Engineer: The target is the alkaline phosphatase synthesis transcriptional regulatory protein SphR, or a domain of it: MAIRDGKTVDLTAKEYDLIELLMRNPRRVYSRENLMNVVWGYAYAGDYRTVDVHIRRLREKLEKNPAEPEYIMTKWGVGYYFKG

The starting nanobody, numbered sequentially, is: EVQLVESGGGLVQPGGSLRLSCTTSTSLLSFNLMGWYRQAPGKQRELVASIARKGLLFYADSMKGRFTISRDNARNTVFLEMNNLTTEDTAVYYCNAAAEDEDGDGLDYWGQGTQVTVSS

Predicted starting complex, target first:
């Protein structure tokens, strides 16, 4: 459960698992492949764009301005991390 | 050097409450993120609650709204209020702070932990 500006933010199971992984190791950069394997599992045959979609949804829910994130960051060419 | 000192752990009966404190040697606002983690015997360390520099709060779903993270920036202290405790909450509770060094590289600081034991 996340709270932004005193309001509860509803997360799906995958959104929760994704942000919890990132927050557990702040500033550690996870590749899209790594995130997919850990969160969706090694047997998942989906497109790595699934990771990008969930990051976008998390930013929409958690960032004050999703276009200029302060928490959920991209390291271009590498992956995603939680900055805080 | 940055230090985190936890206090407030102890033995409590099921249904009871405890308030954990984590006092830091530097301003809380120098950290990007602070939080509480716990580790029960034989289990992985898990996130309990976090508070970001700008006030975003995050709680693990397993806490079911029983826990509250807060801070007092004037006293460099982060709190965890734990209510309606059960034996499944028995663990060592750790304070964590994430920051950047002067080169922008990420740094993690951990306290030594404080034991919480819930037993009838």
């Amino acid at each position: 459960m996340a709270i932004r500006d005193g309001k509860t933010v509803d997360l799906t199971a995958k959104e929760y698992d994704l942000i919890e992984l990132l927050m557990r190791n702040p500033r550690r950069v996870y590749s899209r492949e790594n995130l997919m394997n850990v969160v969706w599992g090694y047997a998942y045959a989906g497109d790595y764009r699934t990771v990008d979609v969930h990051i976008r949804r998390l930013r929409e829910k958690l960032e004050k301005n999703p276009a200029e994130p302060e928490y959920i960051m991209t390291k271009w060419g590498v992956g995603y991390y939680f900055k805080g | 050097e940055v230090q985190l000192v936890e206090s407030g752990g102890g033995l409590v009966q099921p249904g009871g409450s405890l308030r954990l404190s984590c006092t830091t040697s530097t301003s809380l606002l120098s950290f990007n993120l602070m939080g509480w983690y716990r580790q029960a015997p034989g289990k992985q360390r898990e996130l309990v609650a976090s508070i970001a520099r700008k006030g975003l709060l995050f709680y693990a779903d397993s806490m079911k709204g029983r826990f509250t993270i807060s801070r007092d920036n004037a006293r460099n202290t982060v709190f965890l209020e734990m209510n309606n405790l059960t034996t499944e909450d028995t663990a060592v509770y750790y304070c964590n702070a994430a920051a950047e060094d002067e080169d922008g590289d990420g740094l993690d600081y951990w306290g030594q932990g404080t034991q919480v034991t819930v037993s009838s």

Analyst: All structures and binding effects here are computed predictions, not measurements.

Engineer: What does L to S at position 57, in CDR2, do?

Analyst: L57 packs against target I3 and shares a backbone hydrogen bond with it. The design is expected to bind about as well and is not kept. The pose shifts and the packing goes, but serine retains the bond, suggesting the backbone matters most here.

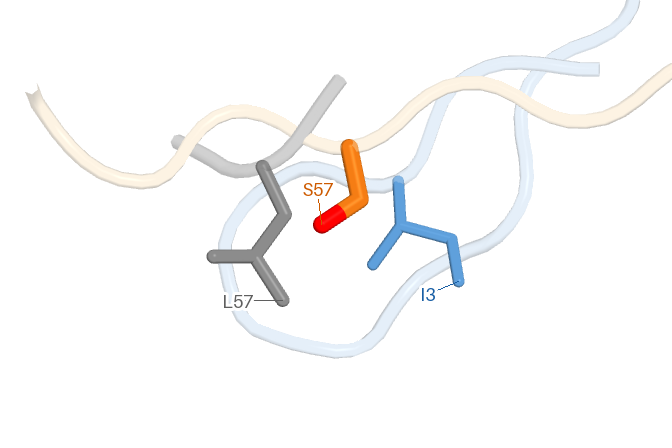
L to S at position 57 beside target I3, with the old side chain gray, the new one orange and target residues blue. Only one of the repeated predictions is pictured each time, with dashes for its possible hydrogen bonds; the discussion ignores those that don't recur across predictions.

Engineer: And F to V at position 58?

Analyst: F58 rests against target A2, Y16, I19 and M23. With valine, the nanobody is expected to be a weaker binder, with no reliable pose. Valine is probably too short to cover this hydrophobic patch.

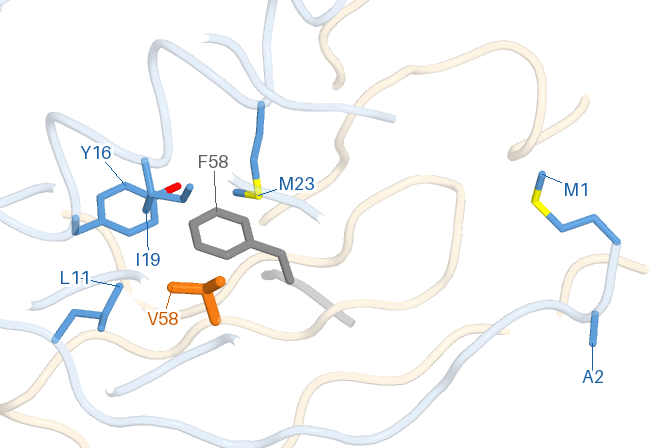
F to V at position 58, near target Y16, I19 and M23.

Engineer: What about F to L at position 58 with G to L at position 106?

Analyst: F58 covers that patch, while G106 in CDR3 grazes target R27. Predicted binding is about unchanged, so the starting sequence remains the working design. L58 reaches target A2, Y16, E20 and M23, apparently standing in for the ring, while L106 only brushes the target.

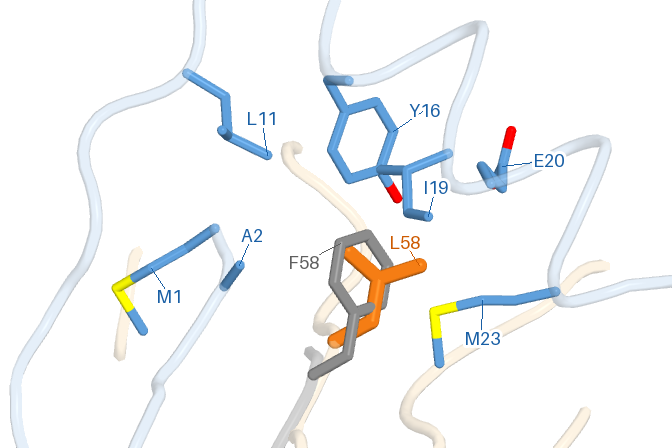
F to L at position 58, near target Y16, E20 and M23.

Engineer: Suppose those two come with Y to W at position 59.

Analyst: Y59 packs against target M1 and I3 and pairs its backbone with M1. A weaker binder is expected, without a dependable pose. Since the other two replacements were tolerated together, tryptophan is implicated, its bulk perhaps disturbing the pairing.

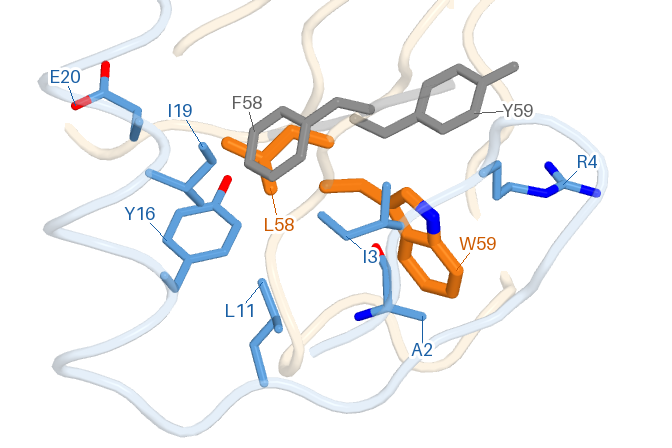
F to L at position 58 and Y to W at position 59, near target A2, I3 and Y16.

Engineer: How does L to I at position 57 fare?

Analyst: The leucine has its packing and backbone bond with target I3. This is expected to be a stronger binder and becomes the working design. The bond persists and no contact is gained. Isoleucine's beta-branched side chain favors extended strands, which may steady the pairing.

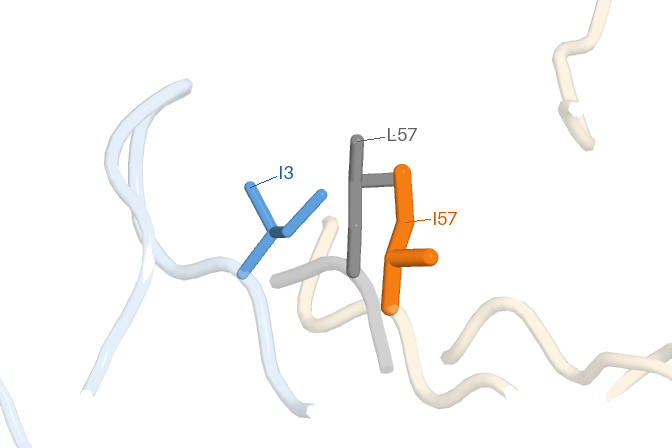
L to I at position 57, beside target I3.

Engineer: What about G to R at position 55, Y to W at position 59 and G to R at position 106?

Analyst: G55 brushes target I3 and Y71, Y59 pairs with target M1, and G106 grazes target R27. The result is expected to be a much weaker binder, and its placement is uncertain. Tryptophan is again suspect, but either arginine could contribute.

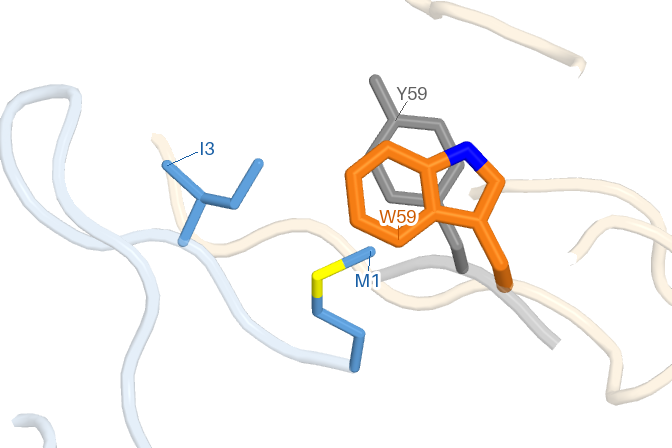
Y to W at position 59, overlaid on the earlier pose near target M1 and I3.

Engineer: And M to T at position 34, in CDR1?

Analyst: M34 makes no lasting target contact. The replacement is expected to give a weaker binder. T34 makes none either, but neighboring L33 loses target P26. This position usually faces a nanobody's core, so threonine may support the loop less well.

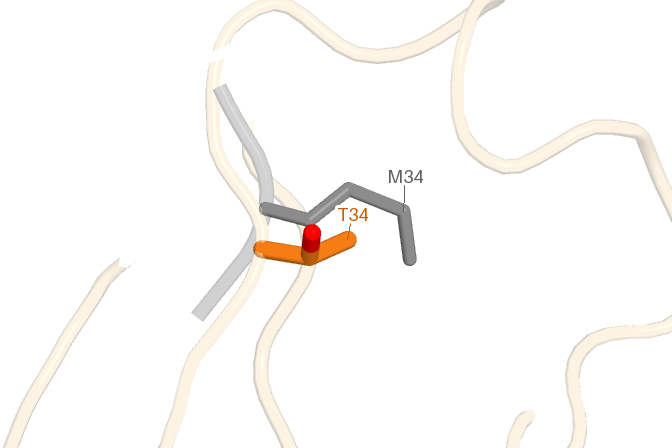
M to T at position 34, with no target residue close enough to show.

Engineer: Take K to Y at position 54, A to V at position 98 and G to A at position 106.

Analyst: K54 lies against target Y71 and forms a salt bridge with target E70, A98 touches target P26, and G106 grazes target R27. Together the replacements are expected to make a weaker binder. The pose shifts, with Y54 against target Y71 and G84, and V98 and A106 against target R24. Losing the salt bridge is one plausible cause.

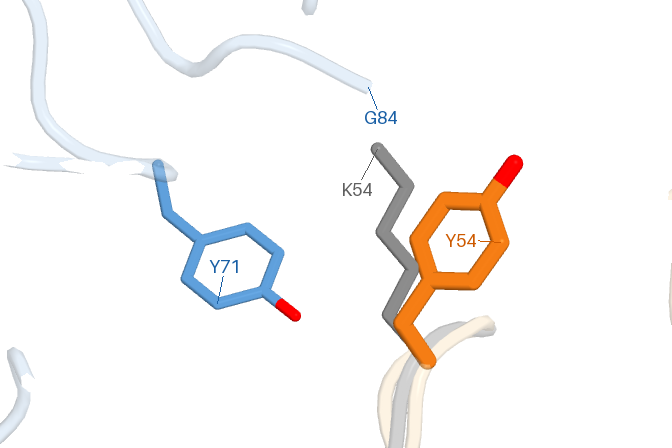
K to Y at position 54 near target Y71 and G84, with the old binder overlaid on the new pose.

Engineer: What of L to T at position 33, E to D at position 100 and G to A at position 106?

Analyst: L33 packs against target M23, P26 and F82. E100 forms a salt bridge with target R27, which G106 grazes. This is expected to be a much stronger binder, and it becomes the working design. T33 touches only lightly, D100 keeps the bridge, and A106 packs against R27. In the framework, L47 gains target M23 and R24, and Y37 bonds to R24's backbone. A smaller residue 33 may let the framework settle closer, though no replacement earns the credit alone.

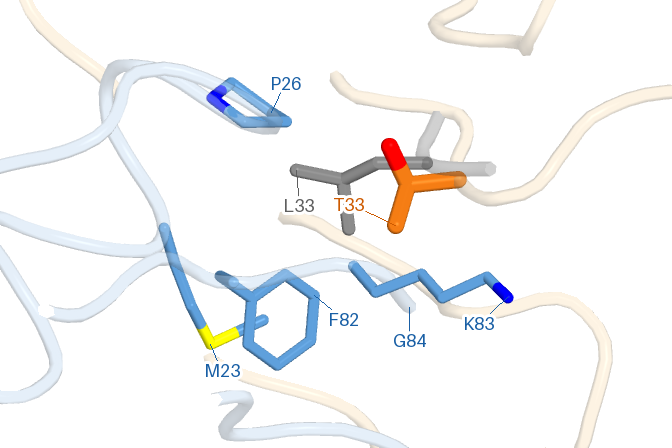
L to T at position 33, near target M23, P26 and F82.

Engineer: And F to I at position 58?

Analyst: F58 now contacts target Y16, I19, E20 and M23. Isoleucine is expected to make a much weaker binder. It reaches most of the patch, but those new Y37 and L47 contacts are partly lost. With valine also unfavorable and leucine tolerated, branching near the backbone seems to fit poorly here.

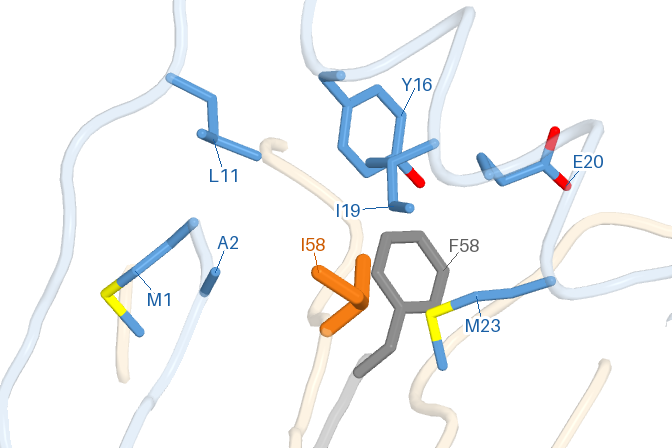
F to I at position 58, near target Y16, I19 and M23.

Engineer: How about A to G at position 99 with L to E at position 107, both in CDR3?

Analyst: A99 skims target R27, and L107 has no lasting contact. The pair is expected to give a stronger binder and enters the working design. G99 brushes target P26 and R27, while E107 stays clear. Binder N32 gains target P26 and a bond to K83's backbone, but other contacts disappear, leaving the reason unclear.

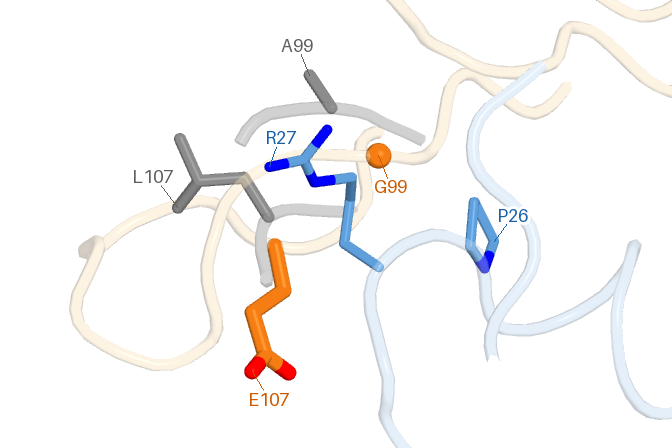
A to G at position 99 and L to E at position 107 near target P26 and R27, with the old binder overlaid on the new pose.

Engineer: Consider T to F at position 33, S to Y at position 50 and Y to M at position 59.

Analyst: T33 now rests on target P26 and F82, S50 grazes target M23, and Y59 packs against target M1 and I3. A much weaker binder is expected, with no trustworthy pose. Two rings replacing small residues may crowd the interface, although losing Y59 could also matter.

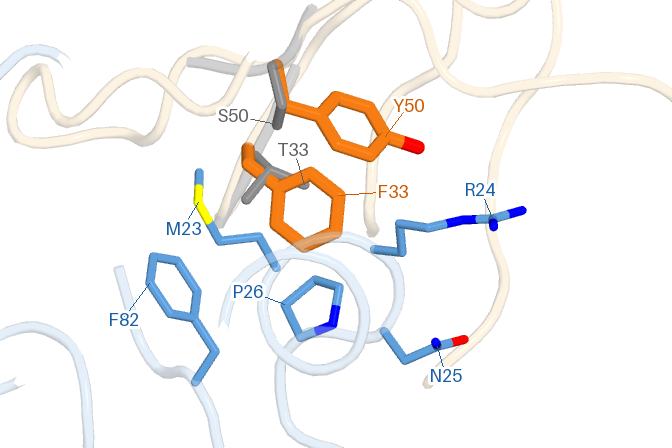
T to F at position 33 and S to Y at position 50, overlaid on the earlier pose near target M23, P26 and F82.

Engineer: And D to E at position 105?

Analyst: D105 has no lasting target contact. Binding is expected to stay about level, and the working design stands. Glutamate keeps the charge and also stays clear of the target.

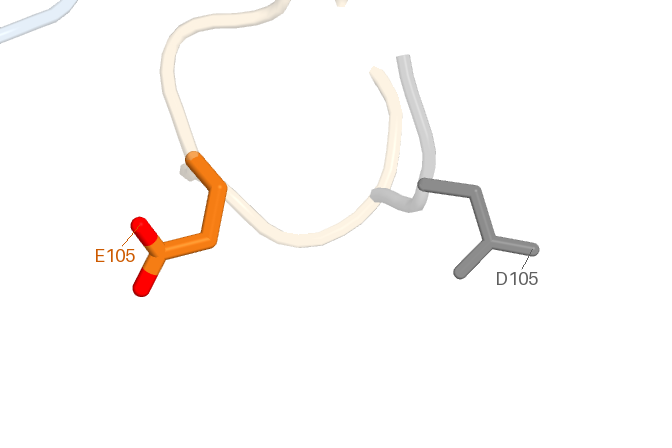
D to E at position 105, with the old binder overlaid on the new pose and no target residue close enough to show.

Engineer: What about T to L at position 33, A to G at position 106 and E to L at position 107?

Analyst: Of these, only T33 now touches the target steadily, at P26 and F82. Restoring the three original residues is expected to yield a much weaker binder. L33 packs against target M23 instead, while binder L47, K54 and L56 each lose a contact. That fits a preference for a small residue 33, without isolating it.

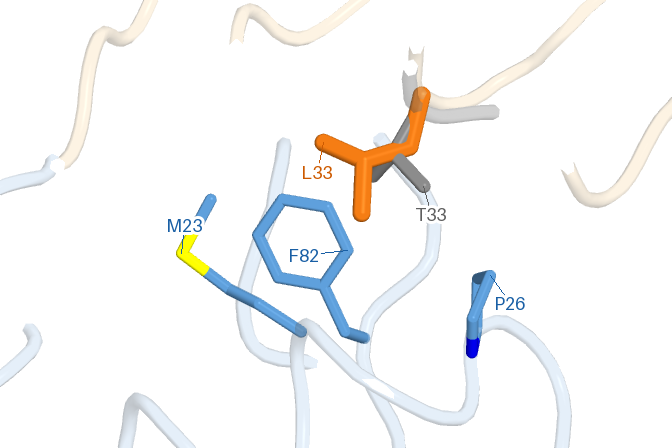
T to L at position 33, near target M23, P26 and F82.

Engineer: And G to D at position 104?

Analyst: G104 makes no lasting target contact in the working design. The variant is expected to be a much weaker binder. Aspartate only skims target K75, the pose shifts, and binder N32 loses its packing on target P26 and K83. CDR3 may need a backbone shape that glycine adopts more easily.

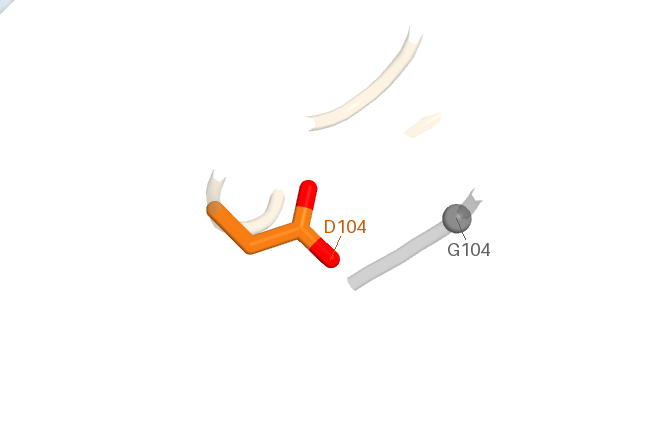
G to D at position 104, with the old binder overlaid on the new pose and no target residue close enough to show.

Engineer: What does S to R at position 30, in CDR1, do?

Analyst: S30 has no lasting target contact. Arginine is expected to make a stronger binder, and it joins the working design. It makes no steady contact itself, but nearby N32 gains a hydrogen bond to target R27, suggesting an indirect effect through the loop.

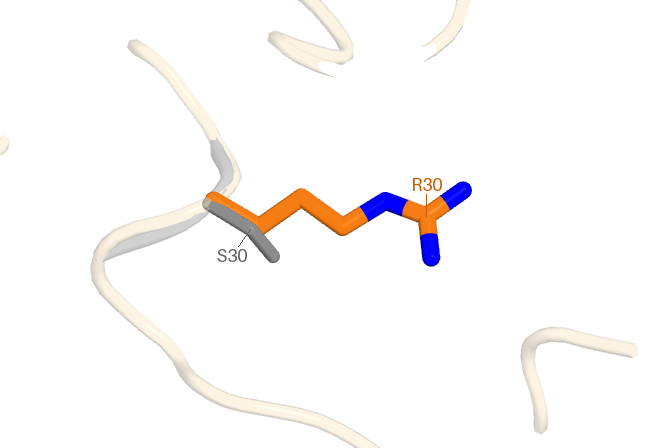
S to R at position 30, with no target residue close enough to show.

Engineer: And A to F at position 52 with F to Y at position 58?

Analyst: A52 sits against target Y71 and F82, and F58 covers the patch around target I19. This design is expected to be a much weaker binder and has no reliable pose. A ring may not fit at 52, or tyrosine's hydroxyl may be costly to bury at 58.

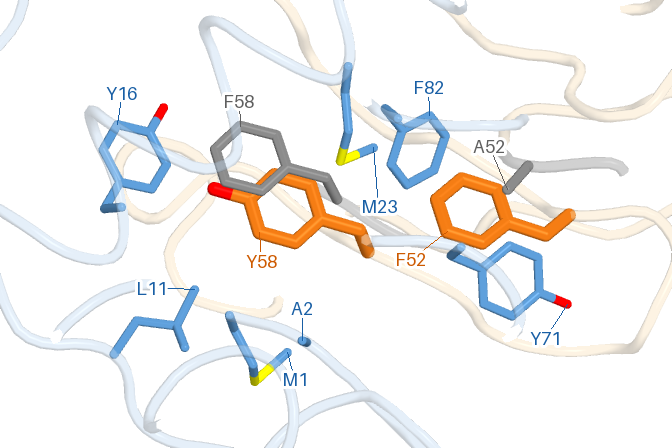
A to F at position 52 and F to Y at position 58, near target Y16, M23, Y71 and F82.

Engineer: Which design is best overall?

Analyst: The working design, carrying R30, T33, I57, G99, D100, A106 and E107, is expected to be a much stronger binder than the start: EVQLVESGGGLVQPGGSLRLSCTTSTSLLRFNTMGWYRQAPGKQRELVASIARKGLIFYADSMKGRFTISRDNARNTVFLEMNNLTTEDTAVYYCNAAGDDEDGDAEDYWGQGTQVTVSS

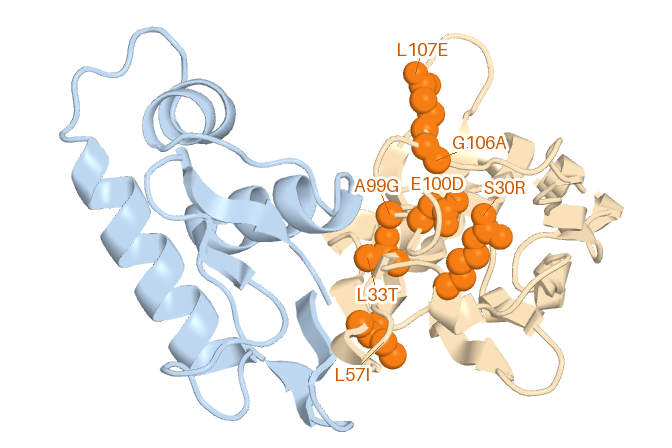
The final complex, with the target pale blue, the binder pale orange and side chains that differ from the start as orange spheres.

Engineer: So what does this target want?

Analyst: The predictions favor a CDR2 strand paired with target M1 and I3, with isoleucine at 57 and tyrosine at 59. They favor phenylalanine at 58, or possibly leucine, on the patch around target Y16, I19 and M23. The best design also sets small A52 and hydrophobic L56 against target Y71 and F82, K54 against target E70, and framework Y37 and L47 against target R24. Target R27 is met by binder N32 and a CDR3 acid, finally D101. Small, polar T33 appears helpful, though it never changes alone.

The predictions argue against valine or isoleucine at 58, tryptophan at 59 and, less certainly, rings at 33, 50 or 52. They also favor keeping M34 and G104 and placing arginine at 30, so residues without steady target contact matter too.